The target is a methyltransferase type 11 domain-containing protein from Vagococcus.

Target sequence: MKAKFWDKLAPSFDKNNTINPLLLETIKNYLSSQDNLLEIGTGTGQMAEALSESCYFIEASDFSPEMIARGKEKQLAPNINLSIQDVANLTFSDRSFEVVLAINILHVVSDIDQVLKEVHRVLKTGGYFISVVPIFKQNKLKFFLLSFLMKLMKFRLWSISDYRTLYTKYKFEIICERSISDDGSSILLIGKKE

Starting minibinder: HDEEDDEEDERERRRRVRLARRLFSLLRRYLHPIILREHRESGDDDDEAALERELARLDADVQNYMDSVIRKIYYEDVIRRLRRRRR

Predicted structure:
């Protein structure tokens, strides 16, 4: 994939937004300096860098070779390894991580059931699956047309209830659900591997 | 890995992204008058700050929806290429 292609797409995926402080603080409460953390959908590693002093090792993975290449150009902390991964077929051993982090990626993946199976597989018992998911408005007249358009493009329009069901289906006990945005459009969901 | 397949994939991806951007732009232009009409019909409400906040919120929501669709298009393109190369 050519560098010019990345110049047009990567900036929109890796916006230089500041990390939400509430999100960062909440994630840190589930980390220990001895933990191995896997992030799926890391982009260029912005969140992994912010968490680097809060855990032992971070496997910061993404499906995009170009995002990983850009992440490697940064001077990320030495305990971060950037890797290209198909999230539906992770190369890691069973029960390798205390925490798996998925920020704004679950609504994008095609094989969501297989992704959840792989997350469950690589997590240690008692480990945490932490995700941030967008909740798209579907219940106002002015958003019905928008919802129809997104369905026509086969985009996943899930409610928070759908994500709860997904977690429970794959043996995660939901221990935290909180909005990290003022309007409820971005929800942090934490499940414990039973 | 085939250069013709890669060029066709890039052309398809570009077309899907352009279509998505156009559709969301048209939808935003369609929704703005509806919000303006609802504001006028809410009575003697001259709270221009409330209208401005509502329009900004709509624009942010439409942008977020569009970005998510574009990211999905990109994901599908990259994953298809990754899986093809492993065959």
């Amino acid at each position: 994939m050519k560098a010019k292609f990345w110049d047009k797409l990567a900036p929109s995926f890796d916006k230089n937004n500041t990390i939400n402080p509430l999100l960062l603080e909440t994630i840190k409460n589930y980390l220990s300096s001895q933990d191995n953390l896997l992030e799926i959908g890391t982009g260029t590693g912005q969140m992994a860098e912010a968490l680097s002093e809060s855990c032992y090792f971070i496997e910061a993975s993404d499906f995009s070779p170009e995002m990983i290449a850009r992440g490697k150009e940064k001077q990320l902390a030495p305990n971060i390894n950037l890797s290209i991964q198909d999230v539906a077929n992770l190369t890691f051993s069973d029960r390798s991580f205390e925490v798996v982090l998925a920020i704004n990626i679950l609504h994008v993946v095609s094989d969501i059931d297989q992704v959840l199976k792989e997350v469950h597989r690589v997590l240690k018992t008692g480990g945490y699956f932490i995700s941030v998911v967008p909740i798209f408005k579907q219940n106002k007249l002015k958003f019905f047309l928008l919802s129809f358009l997104m369905k026509l493009m086969k985009f996943r329009l899930w409610s928070i209830s759908d994500y709860r069901t997904l977690y429970t289906k794959y043996k995660f006990e939901i221990i935290c659900e909180r909005s990290i945005s003022d309007d409820g459009s971005s929800i942090l969901l934490i499940g414990k591997k039973e | 890995h085939d250069e013709e397949d890669d060029e066709e994939d890039e052309r398809e991806r570009r077309r899907r992204v352009r279509l998505a951007r156009r559709l969301f732009s048209l939808l935003r232009r369609y929704l703005h008058p509806i919000i303006l009409r609802e504001h006028r019909e809410s009575g003697d409400d001259d709270d221009e700050a409330a209208l401005e906040r509502e329009l900004a919120r709509l624009d942010a929501d439409v942008q977020n929806y569009m970005d998510s669709v574009i990211r999905k298009i990109y994901y599908e393109d990259v994953i298809r290429r990754l899986r093809r190369r492993r065959r």

All structures and changes in binding here are predicted by computer, and none is measured.

We begin with Y65->M in the binder's second helix, and predicted binding stays about the same. The tyrosine lies against target F136, L146 and M150 and hydrogen-bonds to the backbone of K137. Methionine keeps only F136 and L146, so a flexible hydrophobic side chain seems an adequate stand-in. The starting design remains our reference.

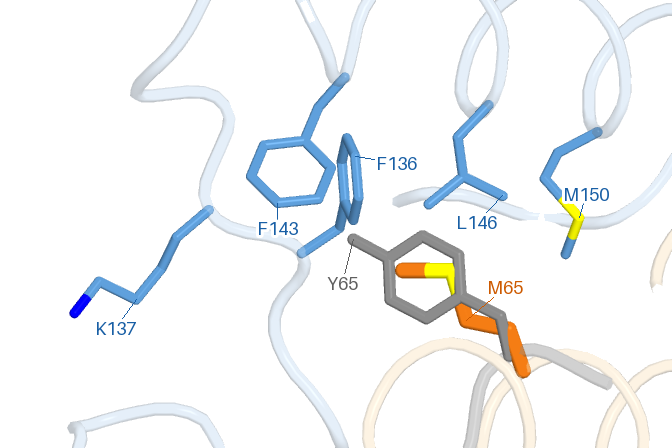
Binder Y65->M beside target F136, K137, L146 and M150, with the old side chain in gray, the new one in orange and target residues in blue. Dashes in these pictures mark polar contacts in a single prediction; a bond that most other predictions lack is treated as absent in the text.

Next, I79->V, also in the second helix, is predicted to impair binding. Isoleucine reaches target F63 and D86, whereas valine, one carbon smaller, loses F63 and only grazes D86. That extra reach probably matters, and we keep isoleucine.

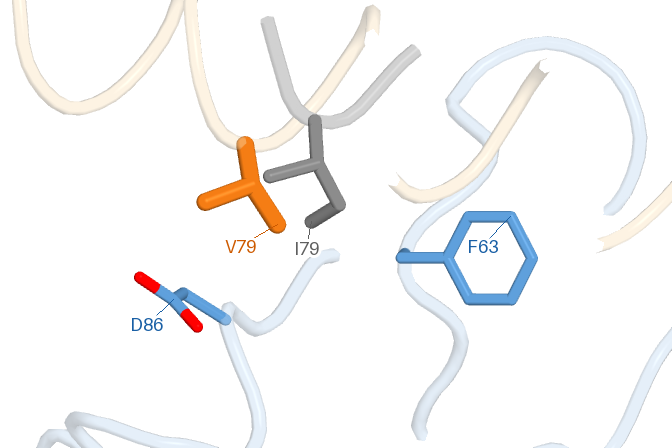
Binder I79->V with target F63 and D86.

With R13->Y/R57->Y/Y65->I, the modelled interface deteriorates. In the first helix, Y13 adds target W6 to the arginine's contacts with F5 and L9. Y57 has no lasting partner, where arginine just brushed target K137. I65 keeps the hydrophobic contacts but cannot hydrogen-bond to the K137 backbone. We cannot single out a cause, and none of these substitutions is kept.

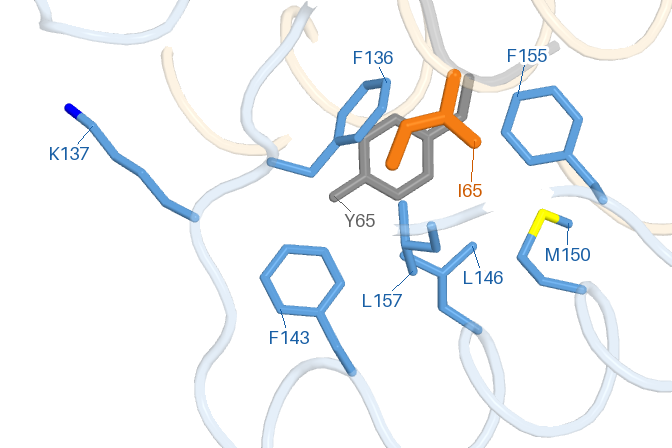
Binder Y65->I with target F136, K137, L146 and M150.

Y75->R is predicted to impair binding severely. In the reference, this second-helix tyrosine sits among target F63, V108, V109 and S110. The mutant cannot be placed reliably on the target, so we have no new contacts to inspect. Presumably a flexible, charged side chain is a poor match for this largely nonpolar site.

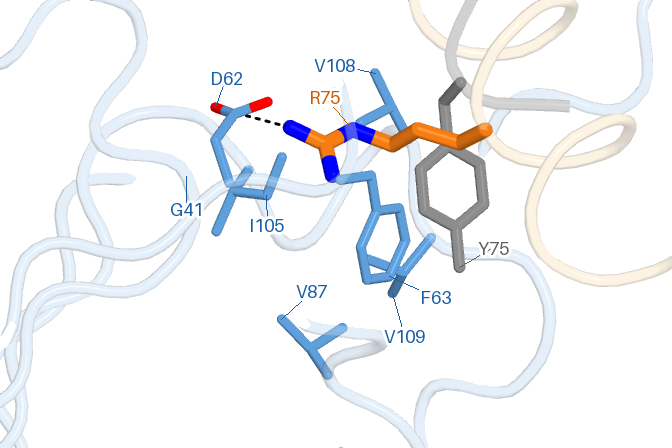
Binder Y75->R with target F63, V108 and V109.

For I70->K/D77->E/R83->L, all in the second helix, the modelled interface deteriorates sharply, again leaving no dependable arrangement. The substitutions put a charge where I70 meets target F13, lengthen a residue with no regular partner, and remove the salt bridges from R83 to target D86 and D111. The first and last are plausible causes, but this mutant cannot separate them.

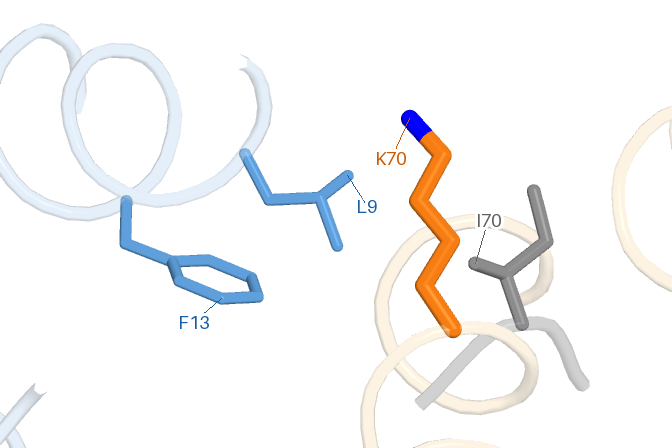
Binder I70->K with target L9 and F13.

Now take V78->L, which is predicted to impair binding greatly. Valine rests against target F63, while with leucine the position of the whole binder becomes uncertain. Since both are hydrophobic, shape is the likely issue: this spot may need a compact side chain.

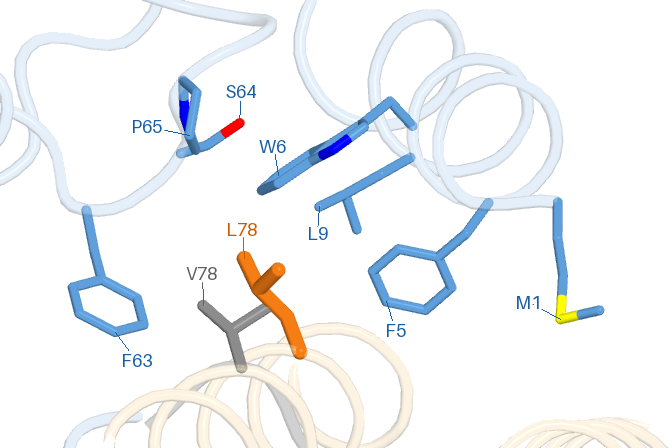
Binder V78->L with target W6, F63, S64 and P65.

R71->Y, in the second helix, is predicted to improve binding. Arginine touches target F13 and V108 and hydrogen-bonds to the backbone of N104. Tyrosine gives up that bond, keeps F13 and V108, and adds F63 and I105. An aromatic ring appears to fill this hydrophobic pocket better, and the mutant becomes the reference.

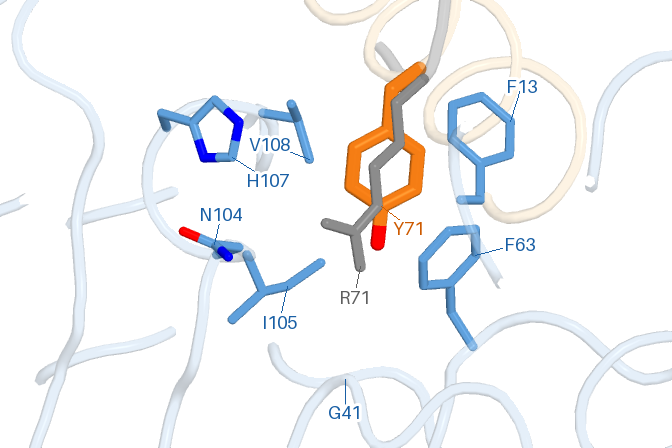
Binder R71->Y with target F13, F63, N104, I105 and V108.

One position along, with K72->M, the modelled interface improves. Both side chains lie against target V108, K154 and F155, though methionine loses the hydrogen bond to the K154 backbone. The gain may come from removing a positive charge beside a target lysine and nonpolar groups. Binder E10 also picks up a hydrogen bond to target W6. The reference now carries Y71 and M72.

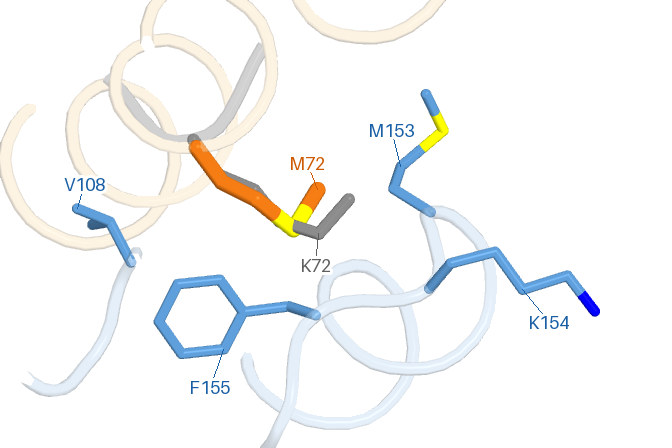
Binder K72->M with target V108, K154 and F155.

Back in the first helix, R13->F leaves predicted binding essentially unchanged. Arginine now touches target W6, and phenylalanine touches F5 instead, while binder E10 and V17 lose W6. This looks like an even trade, and the reference stands.

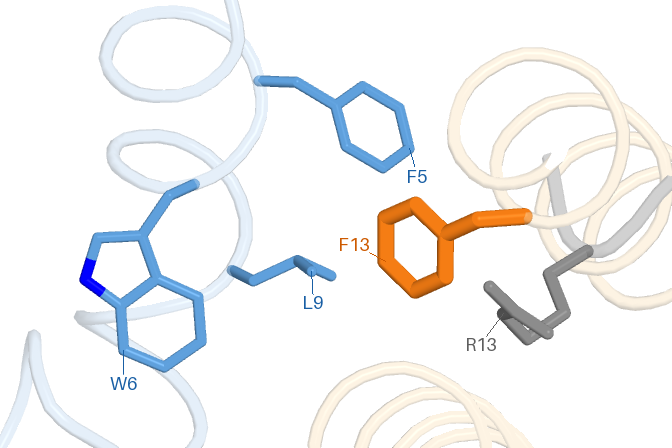
Binder R13->F with target F5, W6 and L9.

A20->S/Y65->H/Y75->L is predicted to impair binding drastically, and no reliable complex emerges. In the reference, A20 only skims target M153, but both tyrosines are well embedded: Y65 by now also reaches target F143 and S147, and Y75 reaches V87. Shrinking both probably costs too much packing, though we cannot divide the blame.

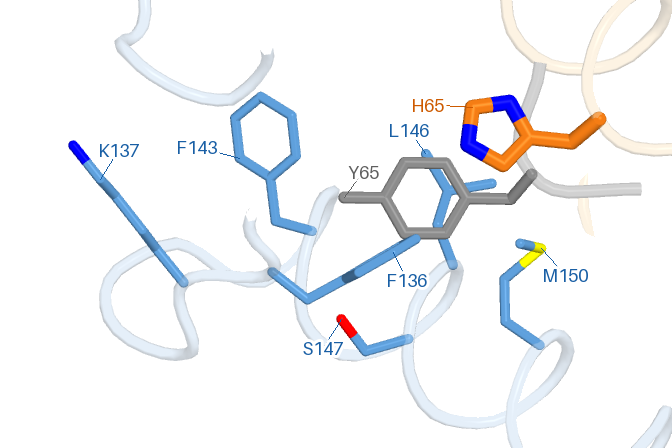
Binder Y65->H with target F136, F143, L146, S147 and M150.

With V69->A, the modelled interface deteriorates greatly. This second-helix valine nestles among target M150, M153 and F155, and alanine retains only F155. Binder L23 and F24 pick up contacts with those methionines, apparently without making up for the gap. Valine stays.

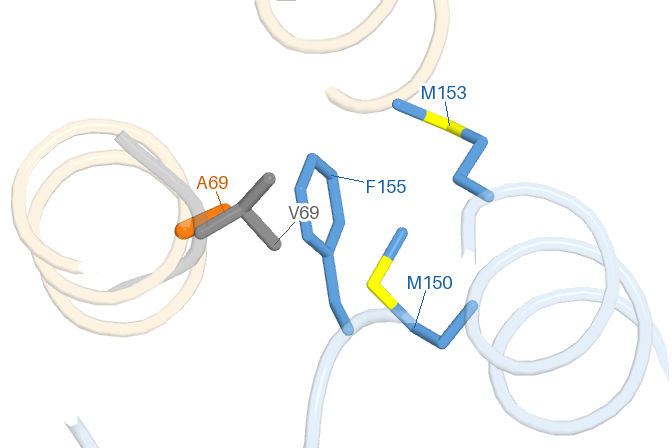
Binder V69->A with target M150, M153 and F155.

The mutant L19->M/Y65->I/R86->W is predicted to impair binding. In the first helix, M19 loses the leucine's contact with target M153. I65 holds target F136 and L146 but loses F143, S147, M150 and the K137 hydrogen bond. Near the binder's C-terminus, W86 settles against target I84 and Q85, where arginine made only glancing contacts. We discard the mutant. Both mutants containing I65 fare worse than their references, which is suggestive, but neither isolates it.

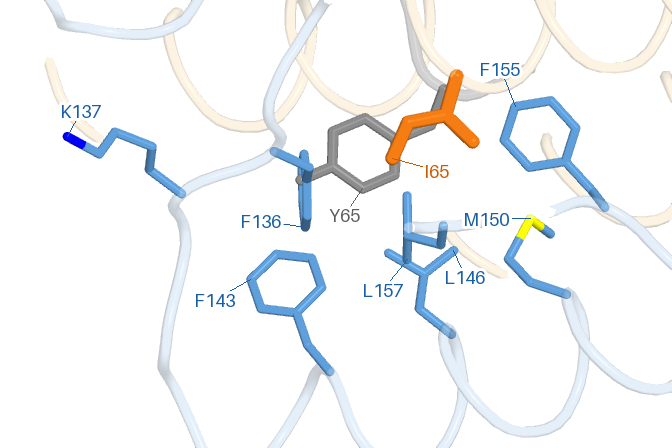
Binder Y65->I with target F136, K137, F143, L146 and M150.

Y75->H is predicted to impair binding heavily. Histidine keeps target F63 and V109 but loses V87, V108 and S110. A smaller, more polar ring evidently leaves much of the site unfilled.

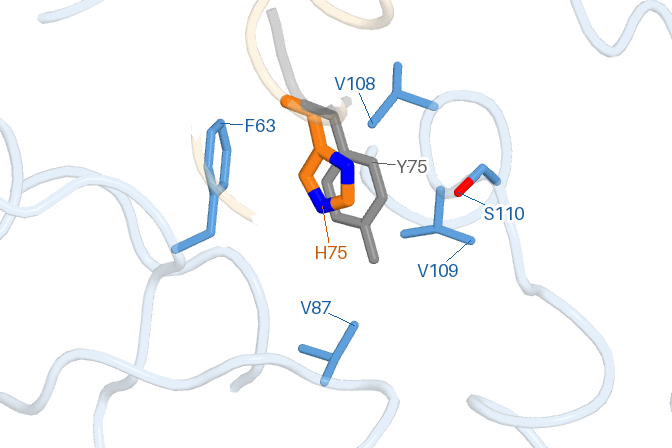
Binder Y75->H with target F63, V87, V108, V109 and S110.

With Y75->F, the modelled interface deteriorates too, though less than with histidine. Phenylalanine touches the same target residues as tyrosine, so the local contacts do not explain the loss. The hydroxyl may add bulk or a polar interaction that we cannot see, and we keep tyrosine.

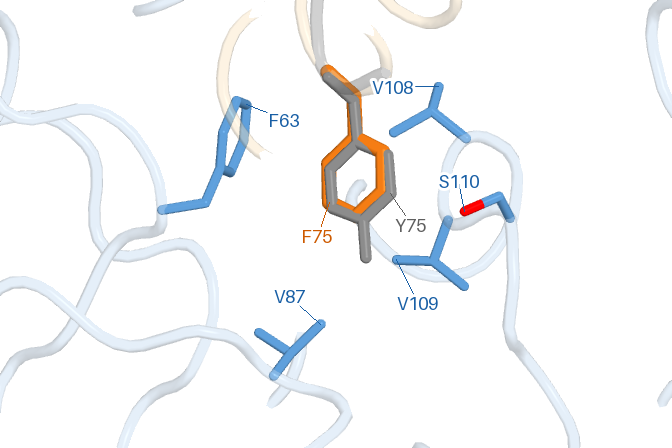
Binder Y75->F with target F63, V87, V108, V109 and S110.

V78->D is predicted to impair binding substantially. Aspartate still touches target F63 and gains a salt bridge to K2, but it also lands near the negatively charged E66. Repulsion, together with the cost of pressing a charge against an aromatic ring, probably outweighs the new pairing.

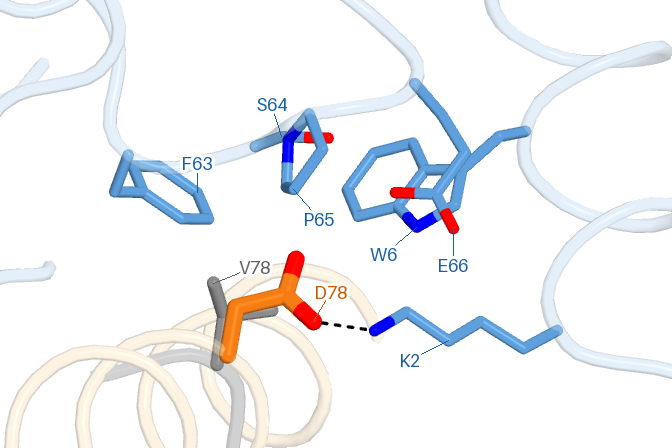
Binder V78->D with target K2, F63 and E66.

With R13->F/S68->P/V78->T, the modelled interface improves. F13 trades target W6 for K2 and F5. In the second helix, P68 keeps the serine's contacts with target F136 and F155 and adds M150. T78, uncharged and shaped much like valine, stays against target F63. Proline's added nonpolar contact is an appealing explanation, especially as R13->F alone was neutral, but the credit belongs to the combination. This mutant becomes the reference.

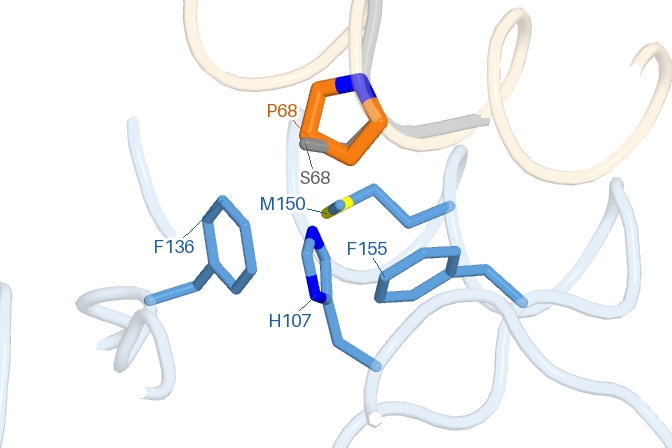
Binder S68->P with target F136, M150 and F155.

That makes it the best design overall, carrying R13->F/S68->P/R71->Y/K72->M/V78->T. Its interface is modelled with confidence, and its predicted binding is far better than that of the starting design.

Final sequence: HDEEDDEEDEREFRRRVRLARRLFSLLRRYLHPIILREHRESGDDDDEAALERELARLDADVQNYMDPVIYMIYYEDTIRRLRRRRR

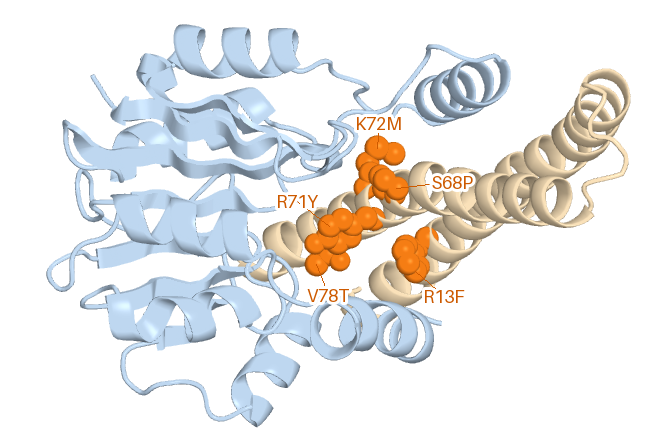
The final complex, with the target in pale blue, the binder in pale orange and the side chains that differ from the start as orange spheres.

So what does this target want? The predictions favor a largely hydrophobic face on the binder's second helix. Around target F63 and V108, they favor tyrosines at binder positions 71 and 75, with even phenylalanine falling short at 75. Beside these, position 78 suits a compact, uncharged residue, valine or, in the final combination, threonine, and position 79 prefers isoleucine to valine.

Around target M150 and F155, the predictions favor valine at binder position 69 and methionine over lysine at 72, with proline at 68 as part of the best combination. Position 65, against target F136 and L146, accepts tyrosine or methionine. From the first helix, binder L23, F24, L27 and Y30 cover target L145, L146 and L149, while binder D61, D77 and R83 form salt bridges to target K142, K2 and D86, although none of these was tested alone.

The predictions argue against shrinking binder positions 69, 75 or 79, against leucine at 78, and against charge at 75 or 78. Where a charged binder residue lies on a hydrophobic patch, as at 71 and 72, they favor an uncharged side chain that fits, even at the price of a hydrogen bond.